Student: A single tryptophan stands out among the many charged residues of this site, on a HEPN domain-containing protein from Rhodospirillaceae.

The target sequence is: MTAAERDIEAARRLLPEMPDQAIFHAQQAAEKMTRAVCEGEGLAVGRTHNIGQAAGSLPDGHVFKEDLLGLDSLSAAATAWRYPSPGGWFPAMPDPGDVEAALADIEALLPEIRDWLSER

The starting minibinder has 63 residues: SNPPNSMTRQELMQHKADDNMEWLEDKFAETPSPPSEADLAQAEYFLEHSLETLDFIERKLPN

Folding the sequences together gives this model.
């Protein structure tokens, strides 16, 4: 099982009780999916946690570019864990329903990316 | 949950522990040296919540 699929399962099993940990794993899954698509296009993706930066390197009109850029809002919500705000504030606990909606989007996109990769 | 659970609790705990270590490695690779007090507080907060999550998995989730 791929690391992205494991992250999706972890997020599912942590909801609704631990939404901050669930969104962390959802963001990890989105990063791994974006990296896989970029690598499928032969693009060099550095060590980045910014989905928008990685997905932005895809050619305009790429079948997954808009979908992956759409996940960047999830990454922005989760990245507060990696970098403190000015003044050291920690992120608010995310709403479990918002995490569920984001995870559903990730789950819908994963098999399309997997099928696309298997065909290359 | 909708998807079938492919991991046992032990496998889920191990995956979580591996992700926690990767997160810490990435954080300090990206953080200027020496880290600020805010960086250290964020890492401590992350670790405390990670331990709470592992306890939750062990005690509350089905196998």
């Amino acid at each position: 099982m791929t690391a992205a699929e494991r992250d999706i399962e972890a997020a599912r099993r942590l909801l609704p009780e631990m939404p901050d940990q669930a969104i962390f794993h959802a963001q990890q899954a989105a990063e791994k999916m974006t990296r896989a698509v970029c690598e499928g296009e032969g693009l060099a993706v550095g060590r980045t946690h910014n989905i928008g930066q990685a997905a932005g390197s895809l050619p305009d009109g790429h079948v997954f570019k808009e979908d992956l850029l759409g996940l960047d809002s999830l990454s922005a919500a989760a990245t507060a864990w990696r970098y403190p705000s000015p003044g050291g504030w920690f992120p608010a606990m995310p709403d479990p329903g918002d995490v569920e909606a984001a995870l559903a989007d990730i789950e819908a996109l994963l098999p399309e990316i997997r099928d696309w990769l298997s065909e290359r | 949950s909708n998807p079938p659970n492919s991991m046992t609790r032990q496998e889920l705990m191990q995956h979580k522990a591996d992700d926690n270590m990767e997160w810490l490695e990435d954080k300090f690779a990206e953080t200027p040296s020496p880290p600020s007090e805010a960086d250290l507080a964020q890492a401590e907060y992350f670790l405390e919540h990670s331990l709470e999550t592992l306890d939750f998995i062990e005690r509350k989730l089905p196998n």

How are its variants judged?

Tutor: Each design is compared with the incumbent, the best so far, from which it is made. All structures and changes in binding come from computation, not measurement.

Student: What does H15->Y + Q42->Y do, with one mutation in each binder helix?

Tutor: Predicted affinity holds steady. Both tyrosines preserve the old hydrogen bonds, Y15 to target D7 and Y42 to the backbone of target W81. Some polar contacts rearrange elsewhere, and the start remains the incumbent.

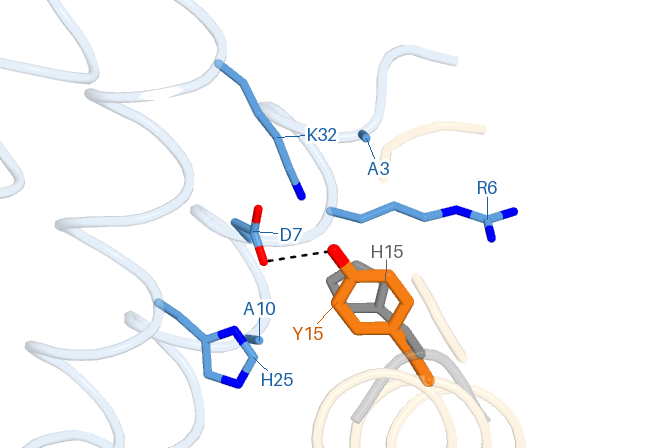
H15->Y is shown near target R6 and D7, with the old side chain gray, the new one orange and target residues blue. These views use one predicted model apiece and draw its polar contacts as dashes; some don't hold up in repeat predictions, and the text doesn't count them.

Student: And F46->I, in the second helix?

Tutor: The predicted effect is neutral. Isoleucine reaches target F90, where phenylalanine has no steady partner, but binder D19 loses its salt bridge to target K32. The mutation is not kept.

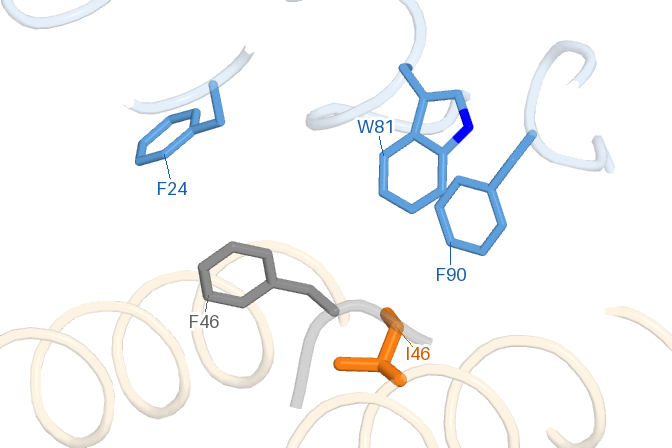
F46->I appears with target F24, W81 and F90.

Student: What about E30->Y, in the first helix?

Tutor: It is predicted to be harmless, without displacing the incumbent. The glutamate only grazes target H49, and the tyrosine's placement is too uncertain to interpret.

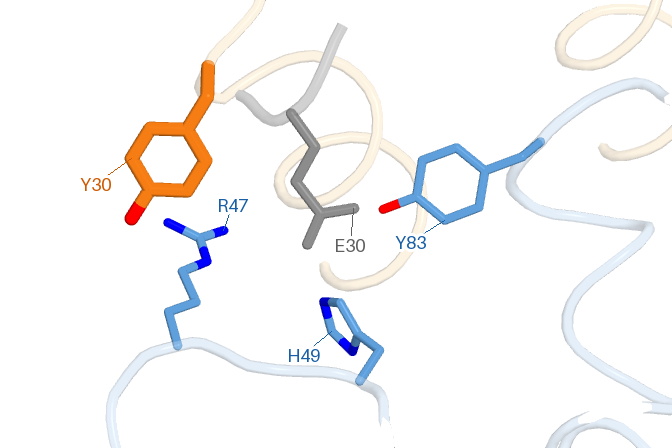
E30->Y is overlaid on the earlier design's pose, near target R47, H49 and Y83.

Student: How does K16->H fare, in the same helix?

Tutor: Predicted affinity rises sharply. Lysine lies against target H25 while hydrogen bonding to Q21; histidine both touches and bonds to H25. The compact ring probably fits better, and neighboring binder H15 gains contact with target D7. This becomes the incumbent.

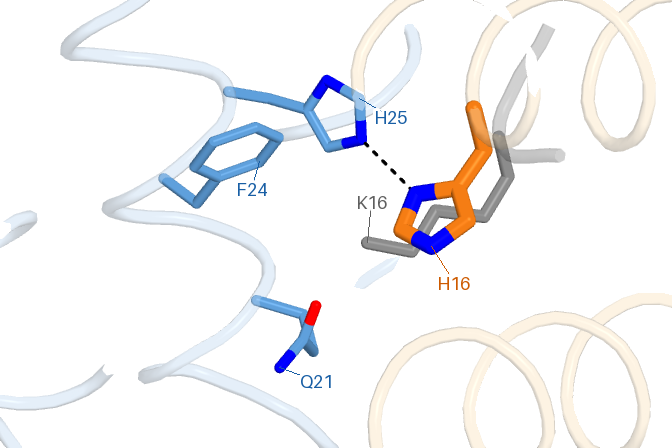
K16->H is drawn beside target Q21, F24 and H25.

Student: What about S6->T + F46->L, in the opening loop and second helix?

Tutor: No real change in affinity is expected, so neither stays. Threonine hydrogen bonds to target E9, which serine only brushes in this incumbent. Leucine retains the phenylalanine's present contact with target R82 but loses F24.

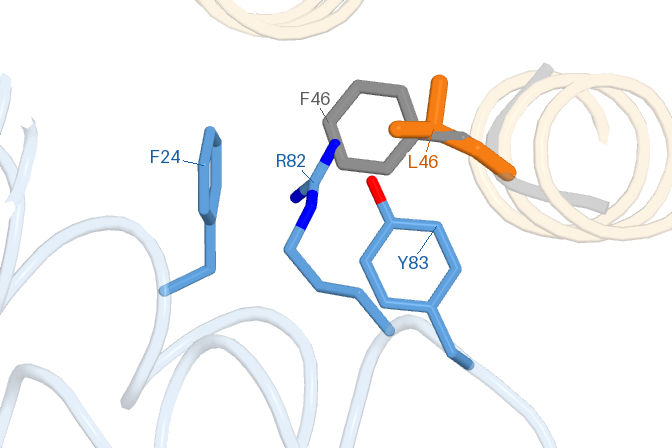
F46->L appears with target F24, R82 and Y83.

Student: And H49->R, in the binder's second helix?

Tutor: It is predicted to improve binding. Histidine hardly reaches target D20 and Q21, whereas the longer, positive arginine forms a salt bridge with D20, the likely source of the gain. R49 joins H16 in the incumbent.

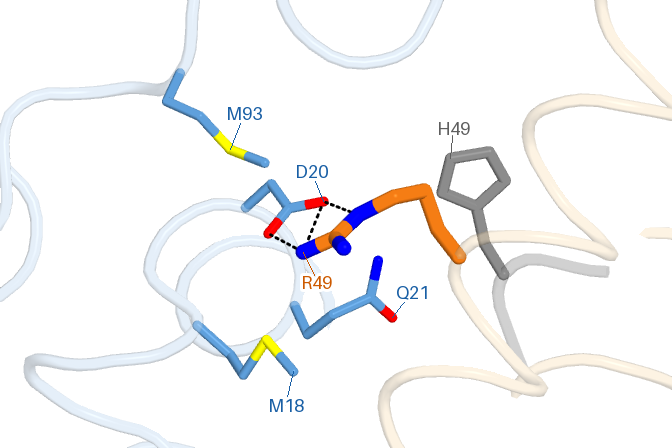
Binder H49->R is shown with target M18, D20 and Q21.

Student: What does T53->M do, one turn along?

Tutor: Predicted affinity falls steeply. Methionine keeps threonine's contacts with target L14 and Q21 and adds M18, but binder I57 comes off L14. A longer side chain may crowd this patch.

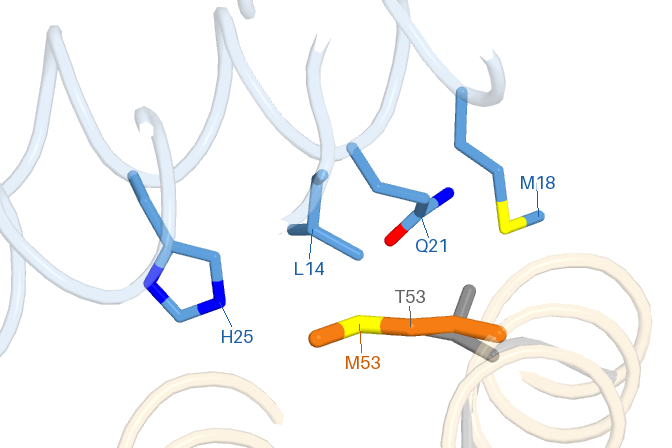
T53->M sits among target L14, M18 and Q21.

Student: How about an aromatic ring, with R49->F?

Tutor: That is expected to reduce affinity greatly. Phenylalanine rests against target D20, Q21 and W81, but the salt bridge is gone. Packing seems a poor substitute for pairing with the aspartate's charge.

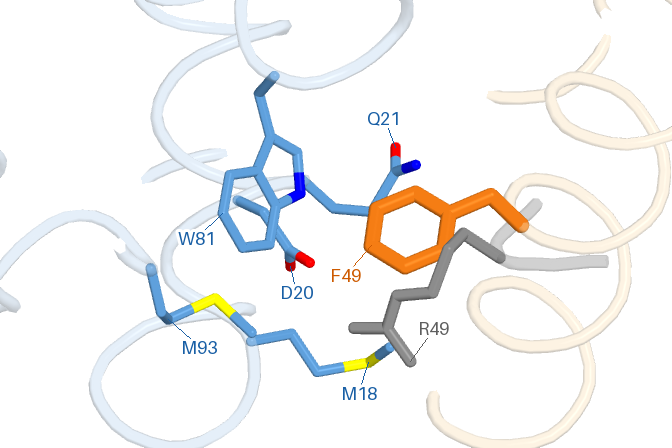
R49->F is drawn with target D20, Q21 and W81.

Student: And H15->E, back in the first helix?

Tutor: The predicted effect is strongly negative. Glutamate gains a salt bridge to target R6, but replaces the hydrogen bond to target D7 with a close approach of like charges. Since histidine and tyrosine both serve here, the position appears to want a donor for D7.

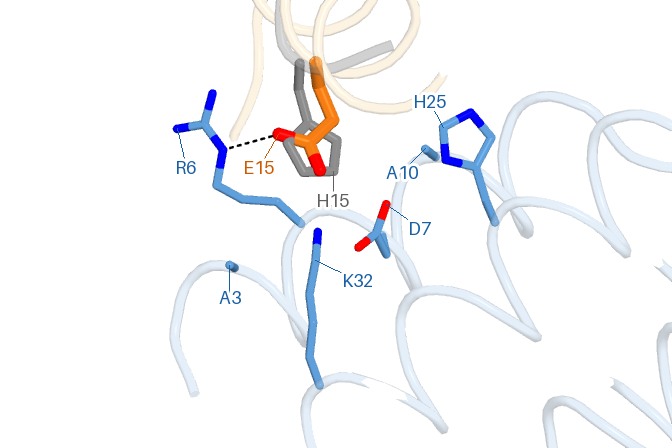
H15->E appears near target R6, D7 and A10.

Student: What happens with E22->L + R49->H, one in each helix?

Tutor: The pair is predicted to impair binding. Leucine gives up the salt bridge to target R47, and histidine the one to target D20. The earlier comparison at binder position 49 suggests that the reversal contributes, but leucine's own share is unknown.

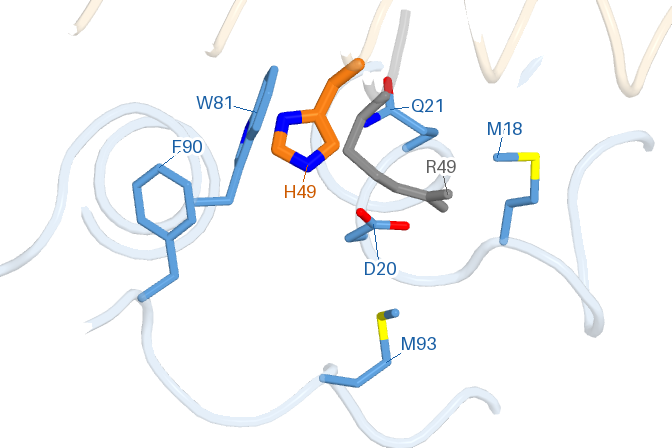
Binder R49->H is shown with target D20, Q21, W81 and F90.

Student: What about L12->Q, in the first helix?

Tutor: It is predicted to be very harmful. Glutamine still touches target A10 and R13, even adding a hydrogen bond to R13. However, binder P62 loses its bond to that arginine, and binder I57 leaves target L14. Leucine's nonpolar shape may help seat this whole region.

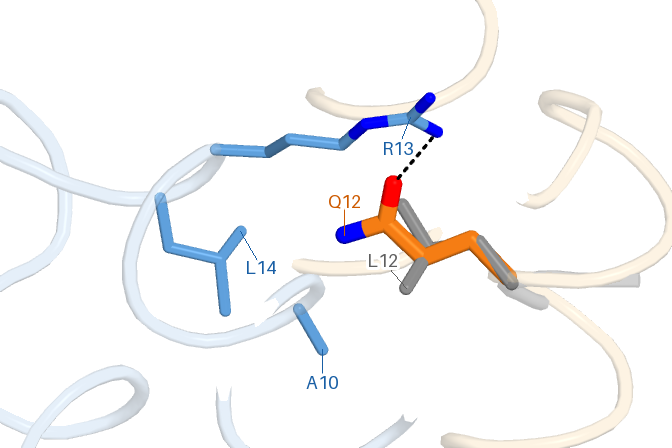
L12->Q lies beside target A10, R13 and L14.

Student: And S6->V + N20->S, in the opening loop and first helix?

Tutor: Together they are expected to enhance affinity, and both enter the incumbent. Valine keeps only the backbone hydrogen bond to target E9, and serine makes less contact than asparagine with target F24. Meanwhile binder D19 reaches target Q28, and binder T53 bonds to target Q21. The helices may settle better, but neither mutation can take the credit alone.

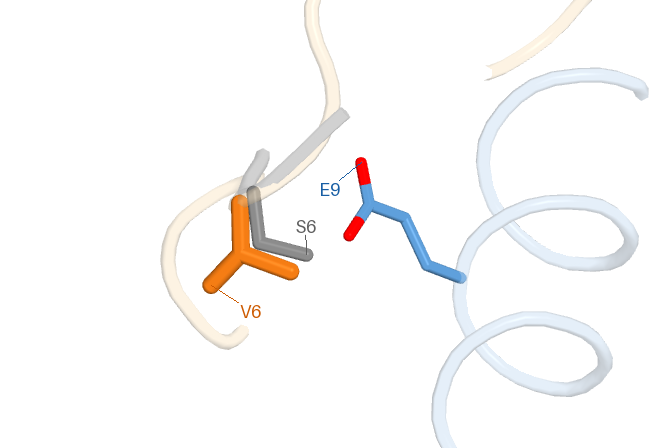
S6->V is drawn next to target E9.

Student: How does T53->I compare, in the second helix?

Tutor: It is predicted to impair binding severely. Isoleucine adds contact with target M18 but lacks the hydroxyl that bonds to target Q21. Taken with methionine, this suggests a position suited to a small polar residue.

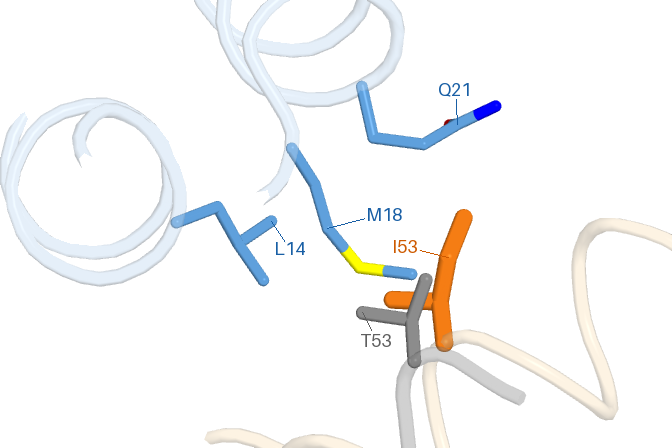
T53->I appears with target L14, M18 and Q21.

Student: What about a different ring in the first helix, H16->Y?

Tutor: Predicted affinity falls a long way. Tyrosine still leans on target H25, but hydrogen bonds to target Q21 and R82 instead. Lysine also lacks the bond to H25, so histidine's particular reach probably matters.

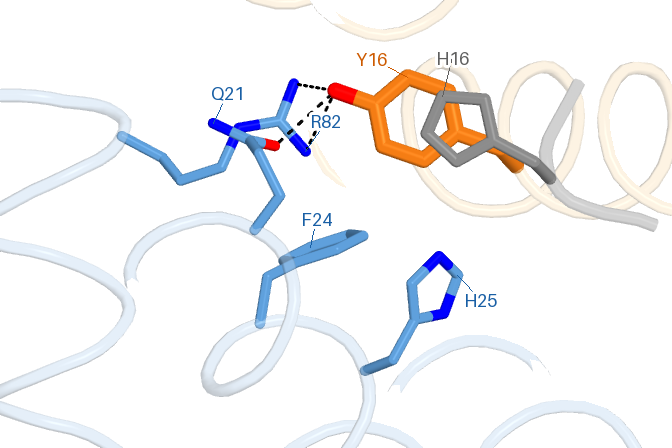
H16->Y is shown among target Q21, H25 and R82.

Student: And E25->P + F56->A, one per helix?

Tutor: The predicted effect is heavily negative. Phenylalanine covers target L14, E17 and M18, while alanine reaches only M18. Binder position 25 has no steady contact either way, but proline can distort a helix, and nearby E22 loses its salt bridge to target R47. Either mutation, or both, could be responsible.

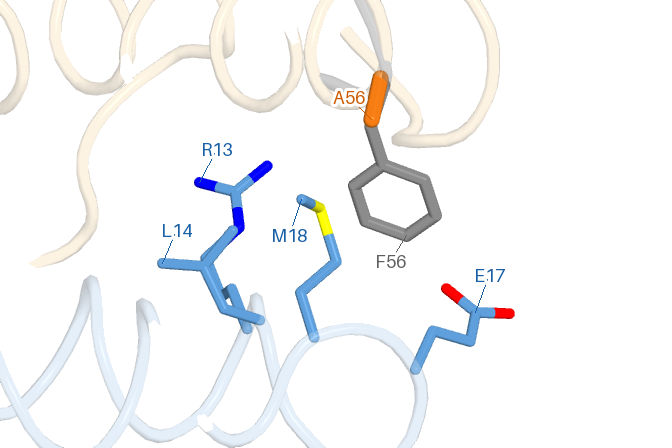
F56->A is drawn with target L14, E17 and M18.

Student: What does F46->V do in the second helix?

Tutor: Predicted affinity is about the same, and the incumbent stands. Valine touches target R82 where phenylalanine touches F24. As with isoleucine and leucine, the position seems tolerant of different nonpolar shapes.

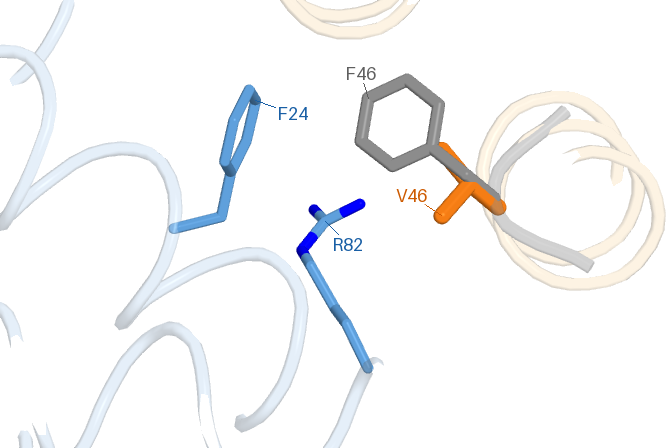
F46->V appears beside target F24 and R82.

Student: And Q42->M, a turn earlier?

Tutor: It is predicted to be harmless, but is not kept. Glutamine's contact with target P84 gives way to methionine's with W81 and F90, apparently an even exchange.

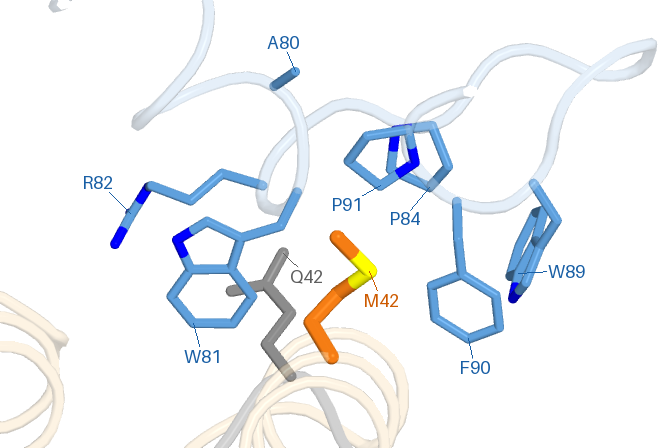
Q42->M is shown near target W81, P84 and F90.

Student: What about I57->E, farther along that helix?

Tutor: It is expected to reduce affinity sharply. Glutamate forms a salt bridge with target R13 but abandons isoleucine's contact with target L14. Binder L61 and E22 also lose their hold on target R13 and R47, respectively. The new charge pair seemingly cannot repay those losses.

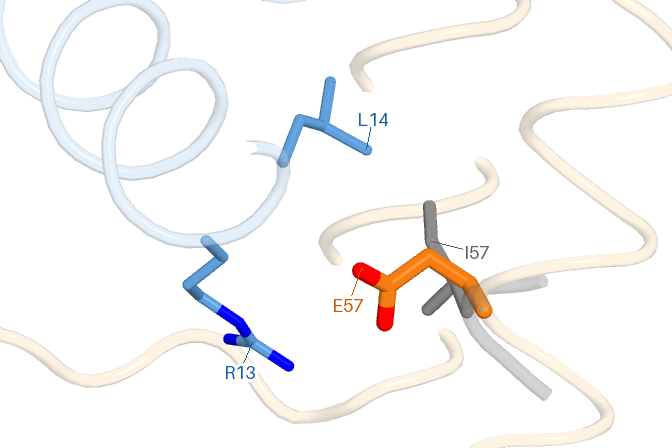
I57->E is drawn with target R13 and L14.

Student: Which design comes out best overall?

Tutor: The one carrying S6->V + K16->H + N20->S + H49->R, which is predicted to bind far better than the start.

Its sequence is: SNPPNVMTRQELMQHHADDSMEWLEDKFAETPSPPSEADLAQAEYFLERSLETLDFIERKLPN

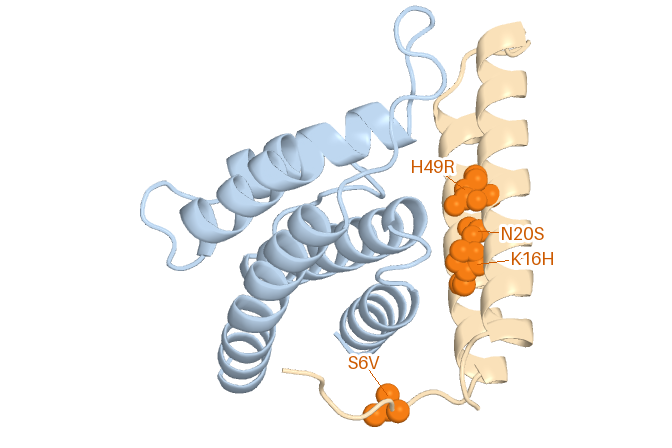
The final complex shows the target in pale blue and the binder in pale orange, with side chains that differ from the start as orange spheres.

Student: So what does this target want from a binder?

Tutor: The predictions favor well-matched polar partners: histidine at binder position 16 for target H25, arginine at 49 for target D20, a hydrogen bond donor at 15 for target D7, and a small threonine at 53 for target Q21. They also favor nonpolar cover from binder L12, I57 and probably F56 over the target stretch from A10 to M18. In the best model, binder D19 pairs with target K32, and binder E22 and D26 with target R47, while binder positions 42 and 46 allow some variety.

They disfavor acids at binder positions 15 and 57, glutamine at 12, lysine or tyrosine at 16, phenylalanine at 49 and larger nonpolar residues at 53. An added contact seldom raises predicted affinity here if it costs a well-fitted one.